# Reshaping a minibinder for a Bacillus metallophosphoesterase

The target is a metallophosphoesterase from Bacillus sp. MUM 116.

Target sequence: MMIDPNQIFEQSKDVIVSNMGQEKVMLSIANGRYYNLGELGGDIWELLCEPKTINQLISELLEVYDVDRVQCEQQVSTFLRHLFEEQLIKFS

Starting binder sequence: SYKNLLDFVRSQVKDLGAVLSPEEEKELARAAREWRKKNPIPLGEKPSNNYSDEDILKFLYQIIDVLKKMEQ

The two are predicted to dock like this:
């Protein structure tokens, strides 16, 4: 499934976030559910402190991580869909 | 049931404004670890099982603060 490259994503409000080691854990106040974003998911979350498109996220992650671009695109796409499904991010 | 983490915290801390003793903090952290084992994460990587009590309590105090504001 393809994410619209022009779609801008932003963090949802009313989320409690805490760092546990290198991992980011979260509580959605709206649904009361607990999440562990892991290290990569935590980095994506931090980048969304400013609204961004998927291509902006990928570009910024590739500047920090020495990873294959295709692999990065797949992981970011999958994670954004999951965050959106759980209402942790929204369209801006 | 304690499927909702907010409900879990509320059930464990009856007076949101009270200062917890070291023994109460230790028990709260233990209870939170047990709650997590029974309530698998719906999103993300499988979590480390070695979070410190300090990290757990920091997160739980953030939740307590939110609950206090919601009940104002």
């Amino acid at each position: 499934m393809m994410i619209d490259p022009n779609q801008i994503f932003e963090q949802s409000k009313d989320v409690i976030v805490s760092n546990m080691g290198q991992e980011k854990v979260m509580l959605s106040i709206a649904n009361g559910r607990y999440y562990n974003l892991g290290e990569l998911g935590g980095d994506i979350w931090e980048l969304l402190c400013e609204p961004k498109t998927i291509n902006q996220l990928i570009s910024e992650l590739l500047e920090v991580y020495d990873v294959d671009r295709v692999q990065c695109e797949q992981q970011v796409s999958t994670f954004l869909r999951h965050l959106f499904e759980e209402q942790l991010i929204k369209f801006s | 049931s304690y499927k909702n983490l907010l409900d879990f915290v509320r059930s464990q801390v009856k007076d949101l404004g009270a200062v917890l003793s070291p023994e109460e903090e230790k028990e709260l952290a233990r209870a939170a670890r047990e709650w997590r084992k029974k309530n698998p994460i719906p999103l993300g990587e499988k979590p480390s099982n070695n979070y410190s009590d300090e990290d757990i309590l920091k997160f739980l105090y953030q939740i307590i603060d939110v609950l206090k504001k919601m009940e104002q």

All structures and binding effects described here are computed predictions, and none has been measured.

## Helix 1 and the target's strands

What happens with L6M and D53E? Binder L6, in helix 1, rests against target L27, I29 and G32, while D53 in helix 3 has no steady partner. The variant is a poorer predicted binder, with no reliable pose. Flexible methionine may fit this patch less neatly than leucine, though the two effects cannot be separated.

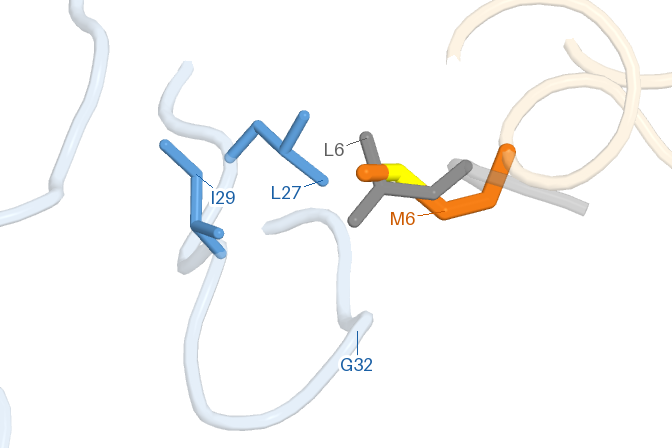
L6M beside target L27, I29 and G32, with the old side chain gray, the new one orange and target residues blue. Each close-up shows one of several predicted models, with close polar atoms joined by dashes; the description keeps to bonds found in a majority of the models.

What about L6N with S48K, which changes a loop serine that only grazes target E23? Together they are predicted to diminish binding, and the binder's placement is uncertain. Polar asparagine probably suits target L27 and I29 less well than leucine does.

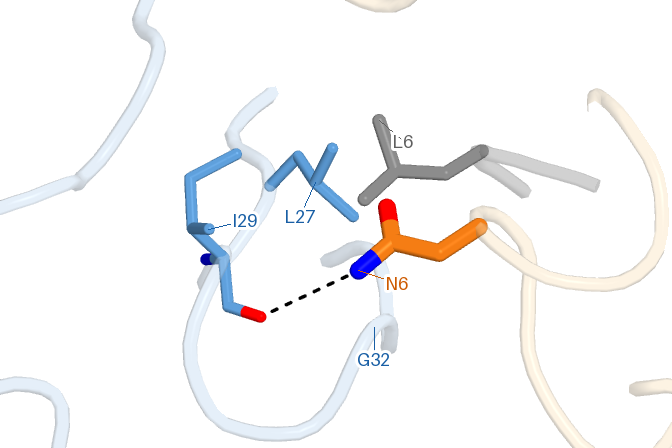
L6N with target L27, I29 and G32.

## Helix 3, the loops and their neighbors

How does helix 3 respond to F59M and Q62F? F59 spans target I16, S18, M20, V25 and L27; Q62 touches target I16 and hydrogen-bonds to S18 and the V17 backbone. The result is a far poorer predicted binder without a dependable pose. Losing a broad ring, a hydrogen-bonding amide or both could be responsible.

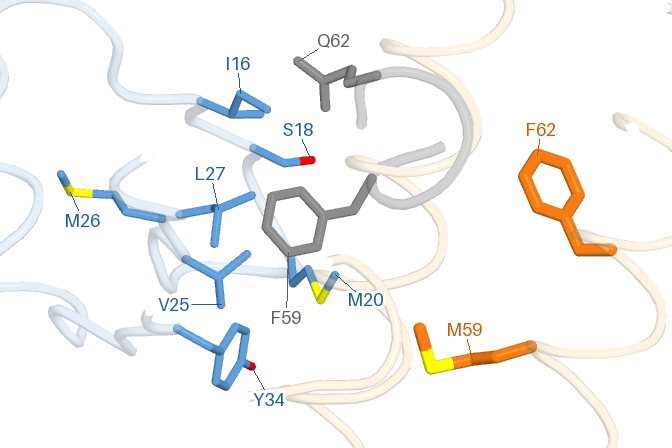
F59M and Q62F, overlaid on the working design's pose, near target I16, S18, M20 and L27.

What follows from L5M and Y51Q? Binder L5 contacts target L27 and Y34 and shares a backbone hydrogen bond with G32. Loop residue Y51 covers target M20 and V25 and hydrogen-bonds to E23 and N36. The pair is predicted to diminish binding sharply. No trustworthy pose emerges, but both replacements are more flexible and may pack less firmly.

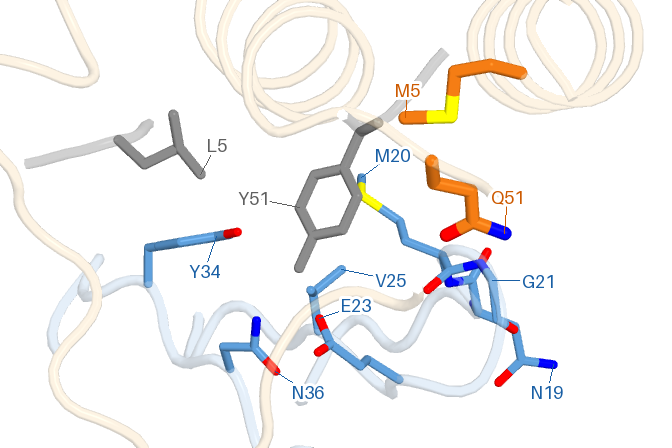
Y51Q and L5M, overlaid on the working design's pose, with target M20, E23, V25 and Y34.

How do N4Q and L6V fare? Binder N4, just ahead of helix 1, touches target G32, part of the patch under binder L6. This variant is a poorer predicted binder, and its contacts are unresolved. Valine may be too short to fill leucine's place, although N4Q could also contribute.

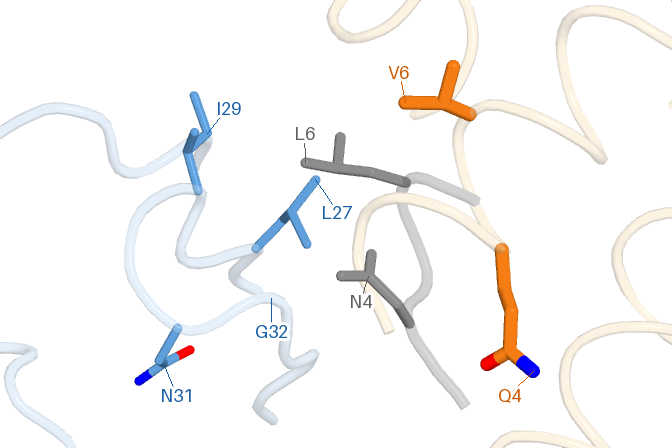
L6V and N4Q near target L27, I29, N31 and G32.

What do E45T and D55T do? Loop residue E45 touches target G38 and lies near the like-charged E23, while D55 in helix 3 leans on target M20. They yield a much poorer predicted binder that cannot be placed reliably. Any relief of charge repulsion seems to be outweighed, for reasons the contacts leave open.

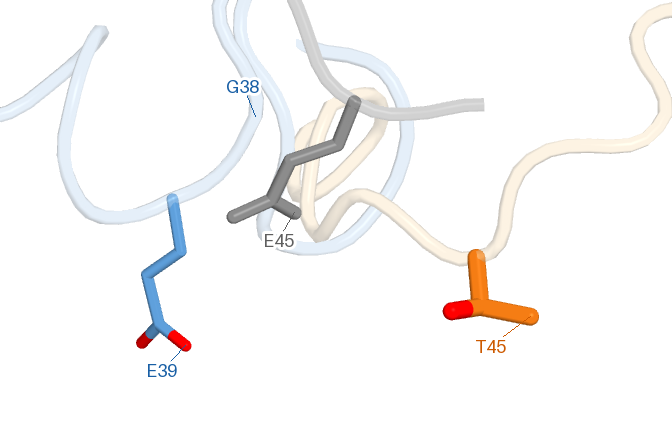
E45T, overlaid on the working design's pose, beside target G38 and E39.

## Around target M20 and Y34

Where do R36M and Y51H lead? Binder R36, in helix 2, lies against target Y34, and binder Y51 meets target M20, V25, E23 and N36. The combination is predicted to boost binding greatly and becomes the working design.

M36 now touches target M20 as well as Y34, and H51 keeps the M20 contact and the E23 hydrogen bond. Binder I56 gains target M20, binder I41 trades target Y34 for R33, and binder L6 and I63 lose target I29 and I16, respectively. A snugger nonpolar enclosure of M20 is a plausible reason, but neither substitution can be credited alone.

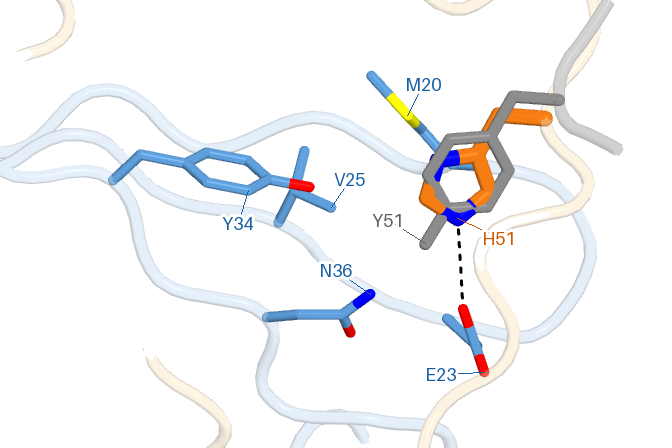
Y51H among target M20, E23, V25, Y34 and N36.

What if I56V and F59L shrink the side chains of helix 3? I56 touches target M20, and F59 now reaches target M26 and Y34 besides its original partners. The variant is a far poorer predicted binder. V56 scarcely reaches M20, L59 keeps only target S18 and M20, and hydrogen bonds to the target's G21 and V17 backbones disappear. The smaller residues probably leave this surface underfilled.

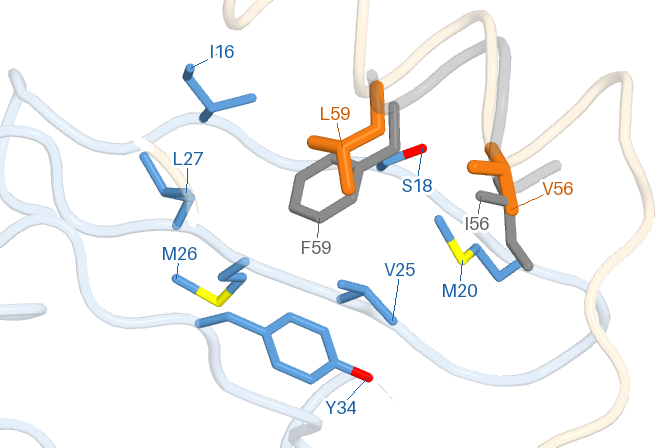
F59L and I56V facing target I16, S18, M20, V25 and L27.

How about S48K with D55F? In the working design, S48 hydrogen-bonds to target E23 and N36, while D55 touches target M20 and bonds to the G21 backbone. These changes are predicted to diminish binding severely, leaving no credible pose. Phenylalanine cannot replace aspartate's hydrogen bond, and lysine may be too long for serine's niche despite its complementary charge.

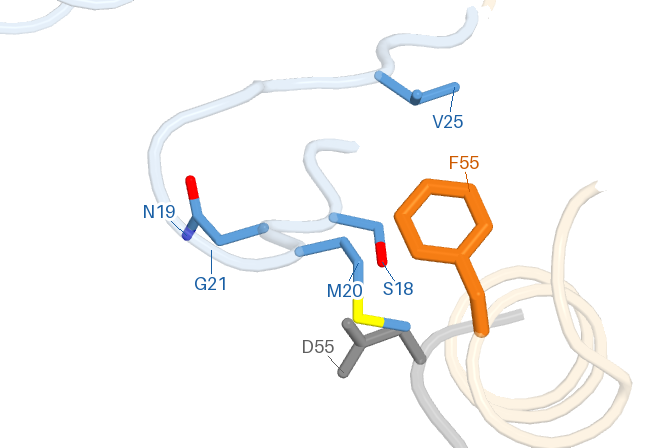
D55F near target S18, N19, M20, G21 and V25.

## The patch around target L27

What comes of L6T and I56F? Binder L6 contacts target L27 and G32, bonding to the latter's backbone, and binder I56 meets target M20. A poorer predicted binder results. T6 touches only G32, F56 stays on M20, and amid other shifts binder D55 loses its bond to target G21. Uncovering L27 or crowding helix 3 might explain the decline.

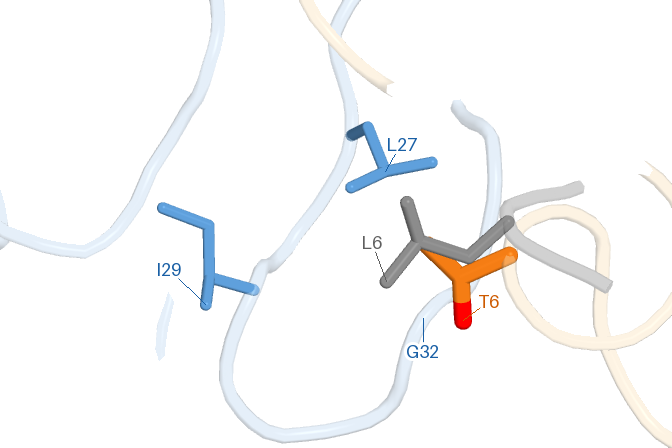
L6T beside target L27, I29 and G32.

What is the effect of M36G and I63A? Binder M36 bridges target M20 and Y34, and I63 in helix 3 sits on target L27. Trimming both is predicted to diminish binding greatly. G36 has no lasting contact, A63 just brushes L27, and binder Q62 loses its bond to target V17. Lost nonpolar packing is the likely cost, and glycine may also loosen helix 2.

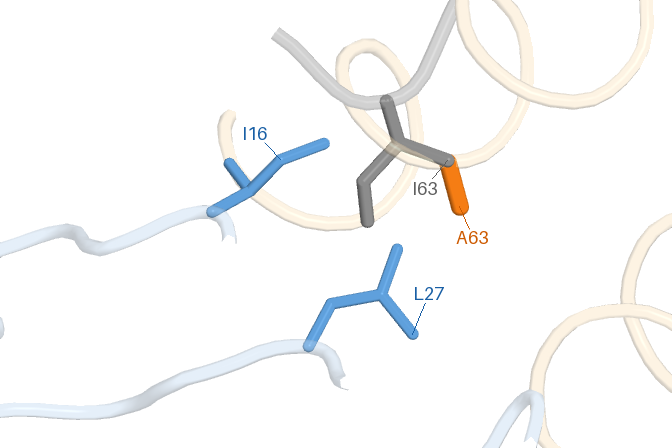
I63A with target I16 and L27.

How does the interface take L5E and F59W? Binder L5 and F59 both touch target L27 and Y34, with F59 extending across to target I16. This is a much poorer predicted binder. E5 keeps Y34 and its backbone bond to target G32 but loses L27, while W59 loses I16. Hydrogen bonds to target G21 and V17 also go. A charge probably suits this greasy patch badly, and the larger ring may displace helix 3.

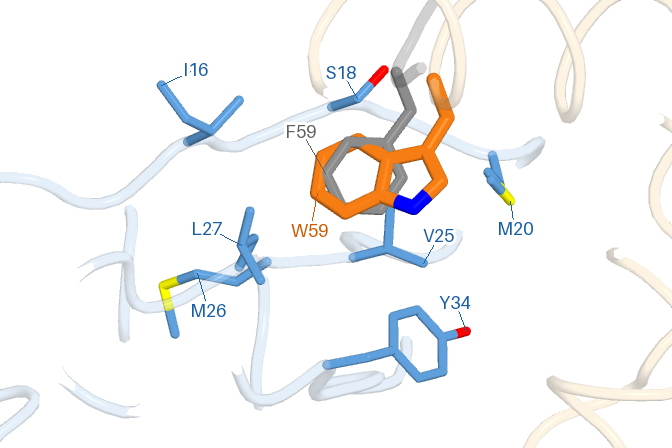
F59W against target I16, M20, V25, L27 and Y34.

What changes with L6F and E45S? L6 lies on target L27 and G32, and E45 now hydrogen-bonds to the backbone of target L40. Predicted binding is essentially unchanged, so the working design stays. F6 adds target I29 as binder V66 loses it, and S45 bonds to the backbone of target L37 instead. These exchanges may simply balance.

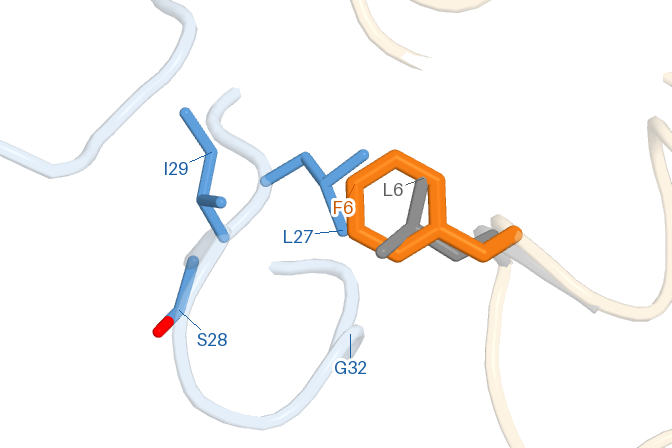
L6F next to target L27, S28, I29 and G32.

## Hydrogen bonds along helix 3

What does pairing D55N with F59L do? D55 bonds to the backbone of target G21, one turn from where binder F59 spreads over the target's strands. The pair makes a far poorer predicted binder with no settled pose. Both variants containing F59L fare badly, which suggests the ring matters, though removing the charge may count too.

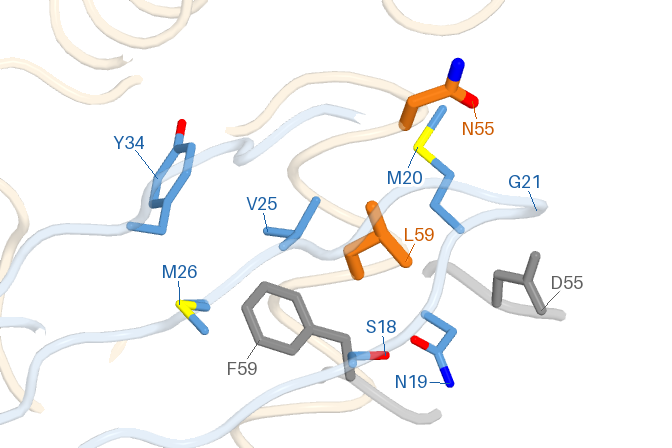
F59L and D55N near target S18, M20, G21, V25 and Y34.

And I56V with Q62H? I56 contacts target M20, while Q62 touches target I16 and bonds to the V17 backbone. The substitutions are predicted to diminish binding. Both new residues keep their packing partners, but H62 lacks the hydrogen bond. That loss is a reasonable suspect, although valine's smaller size cannot be excluded.

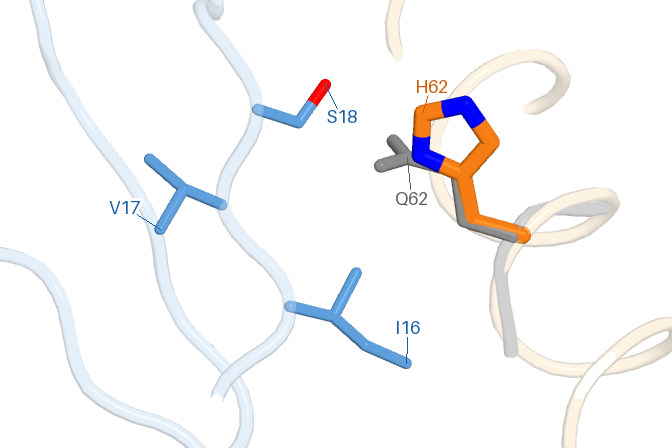
Q62H beside target I16, V17 and S18.

## The loop beside target Y35

What happens when the binder's long loop takes P40V and L43I? P40 has no consistent target contact; L43 nestles against target Y35, L37 and F79 and shares a backbone hydrogen bond with N36. The variant is a far better predicted binder and becomes the working design.

V40 contacts target Y34 and N36, and I43 keeps leucine's interactions while adding target H82 and L83. Elsewhere, binder L6 trades packing against target G32 for I29. Valine and isoleucine both favor extended backbones, so they may help the loop lie along the target's strand while filling more space. Their separate contributions are unknown.

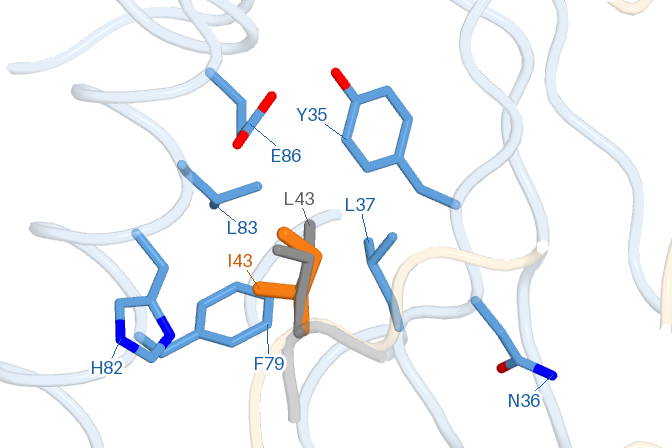
L43I among target Y35, L37, F79, H82 and L83.

## What this target wants from a binder

The best predicted binder overall carries R36M, P40V, L43I and Y51H, which together are predicted to boost binding greatly over the start.

Final sequence: SYKNLLDFVRSQVKDLGAVLSPEEEKELARAAREWMKKNVIPIGEKPSNNHSDEDILKFLYQIIDVLKKMEQ

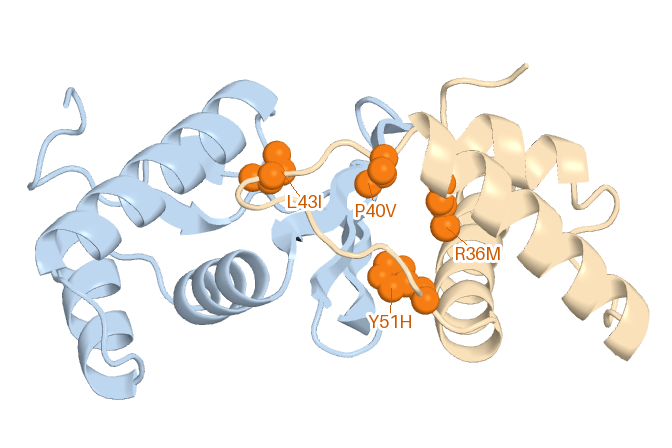
The whole final complex, with the target pale blue, the binder pale orange and side chains that differ from the start as orange spheres.

The predictions favor broad nonpolar coverage of the target's strands, though every variant changes two residues, so single-position preferences are inferences. Binder F59 is central, and variants with methionine, leucine or tryptophan there all fare much worse. Binder L5, L6 and I63 cover target L27, with phenylalanine apparently tolerated at position 6. Binder M36 supplies a nonpolar contact to target Y34, as binder I56 does to target M20.

In the long loop, the predictions favor branched hydrophobic side chains at binder positions 40 and 43, while the backbones of I41 and I43 pair with the target's strand. Polar side chains are favored where they make specific hydrogen bonds: binder S48 and H51 to target E23, and binder D55 and Q62 to the backbones of target G21 and V17.

The modelled results argue against shrinking the hydrophobic anchors, putting polar or charged groups over target L27, and replacing D55 or Q62 with side chains that give up their hydrogen bonds.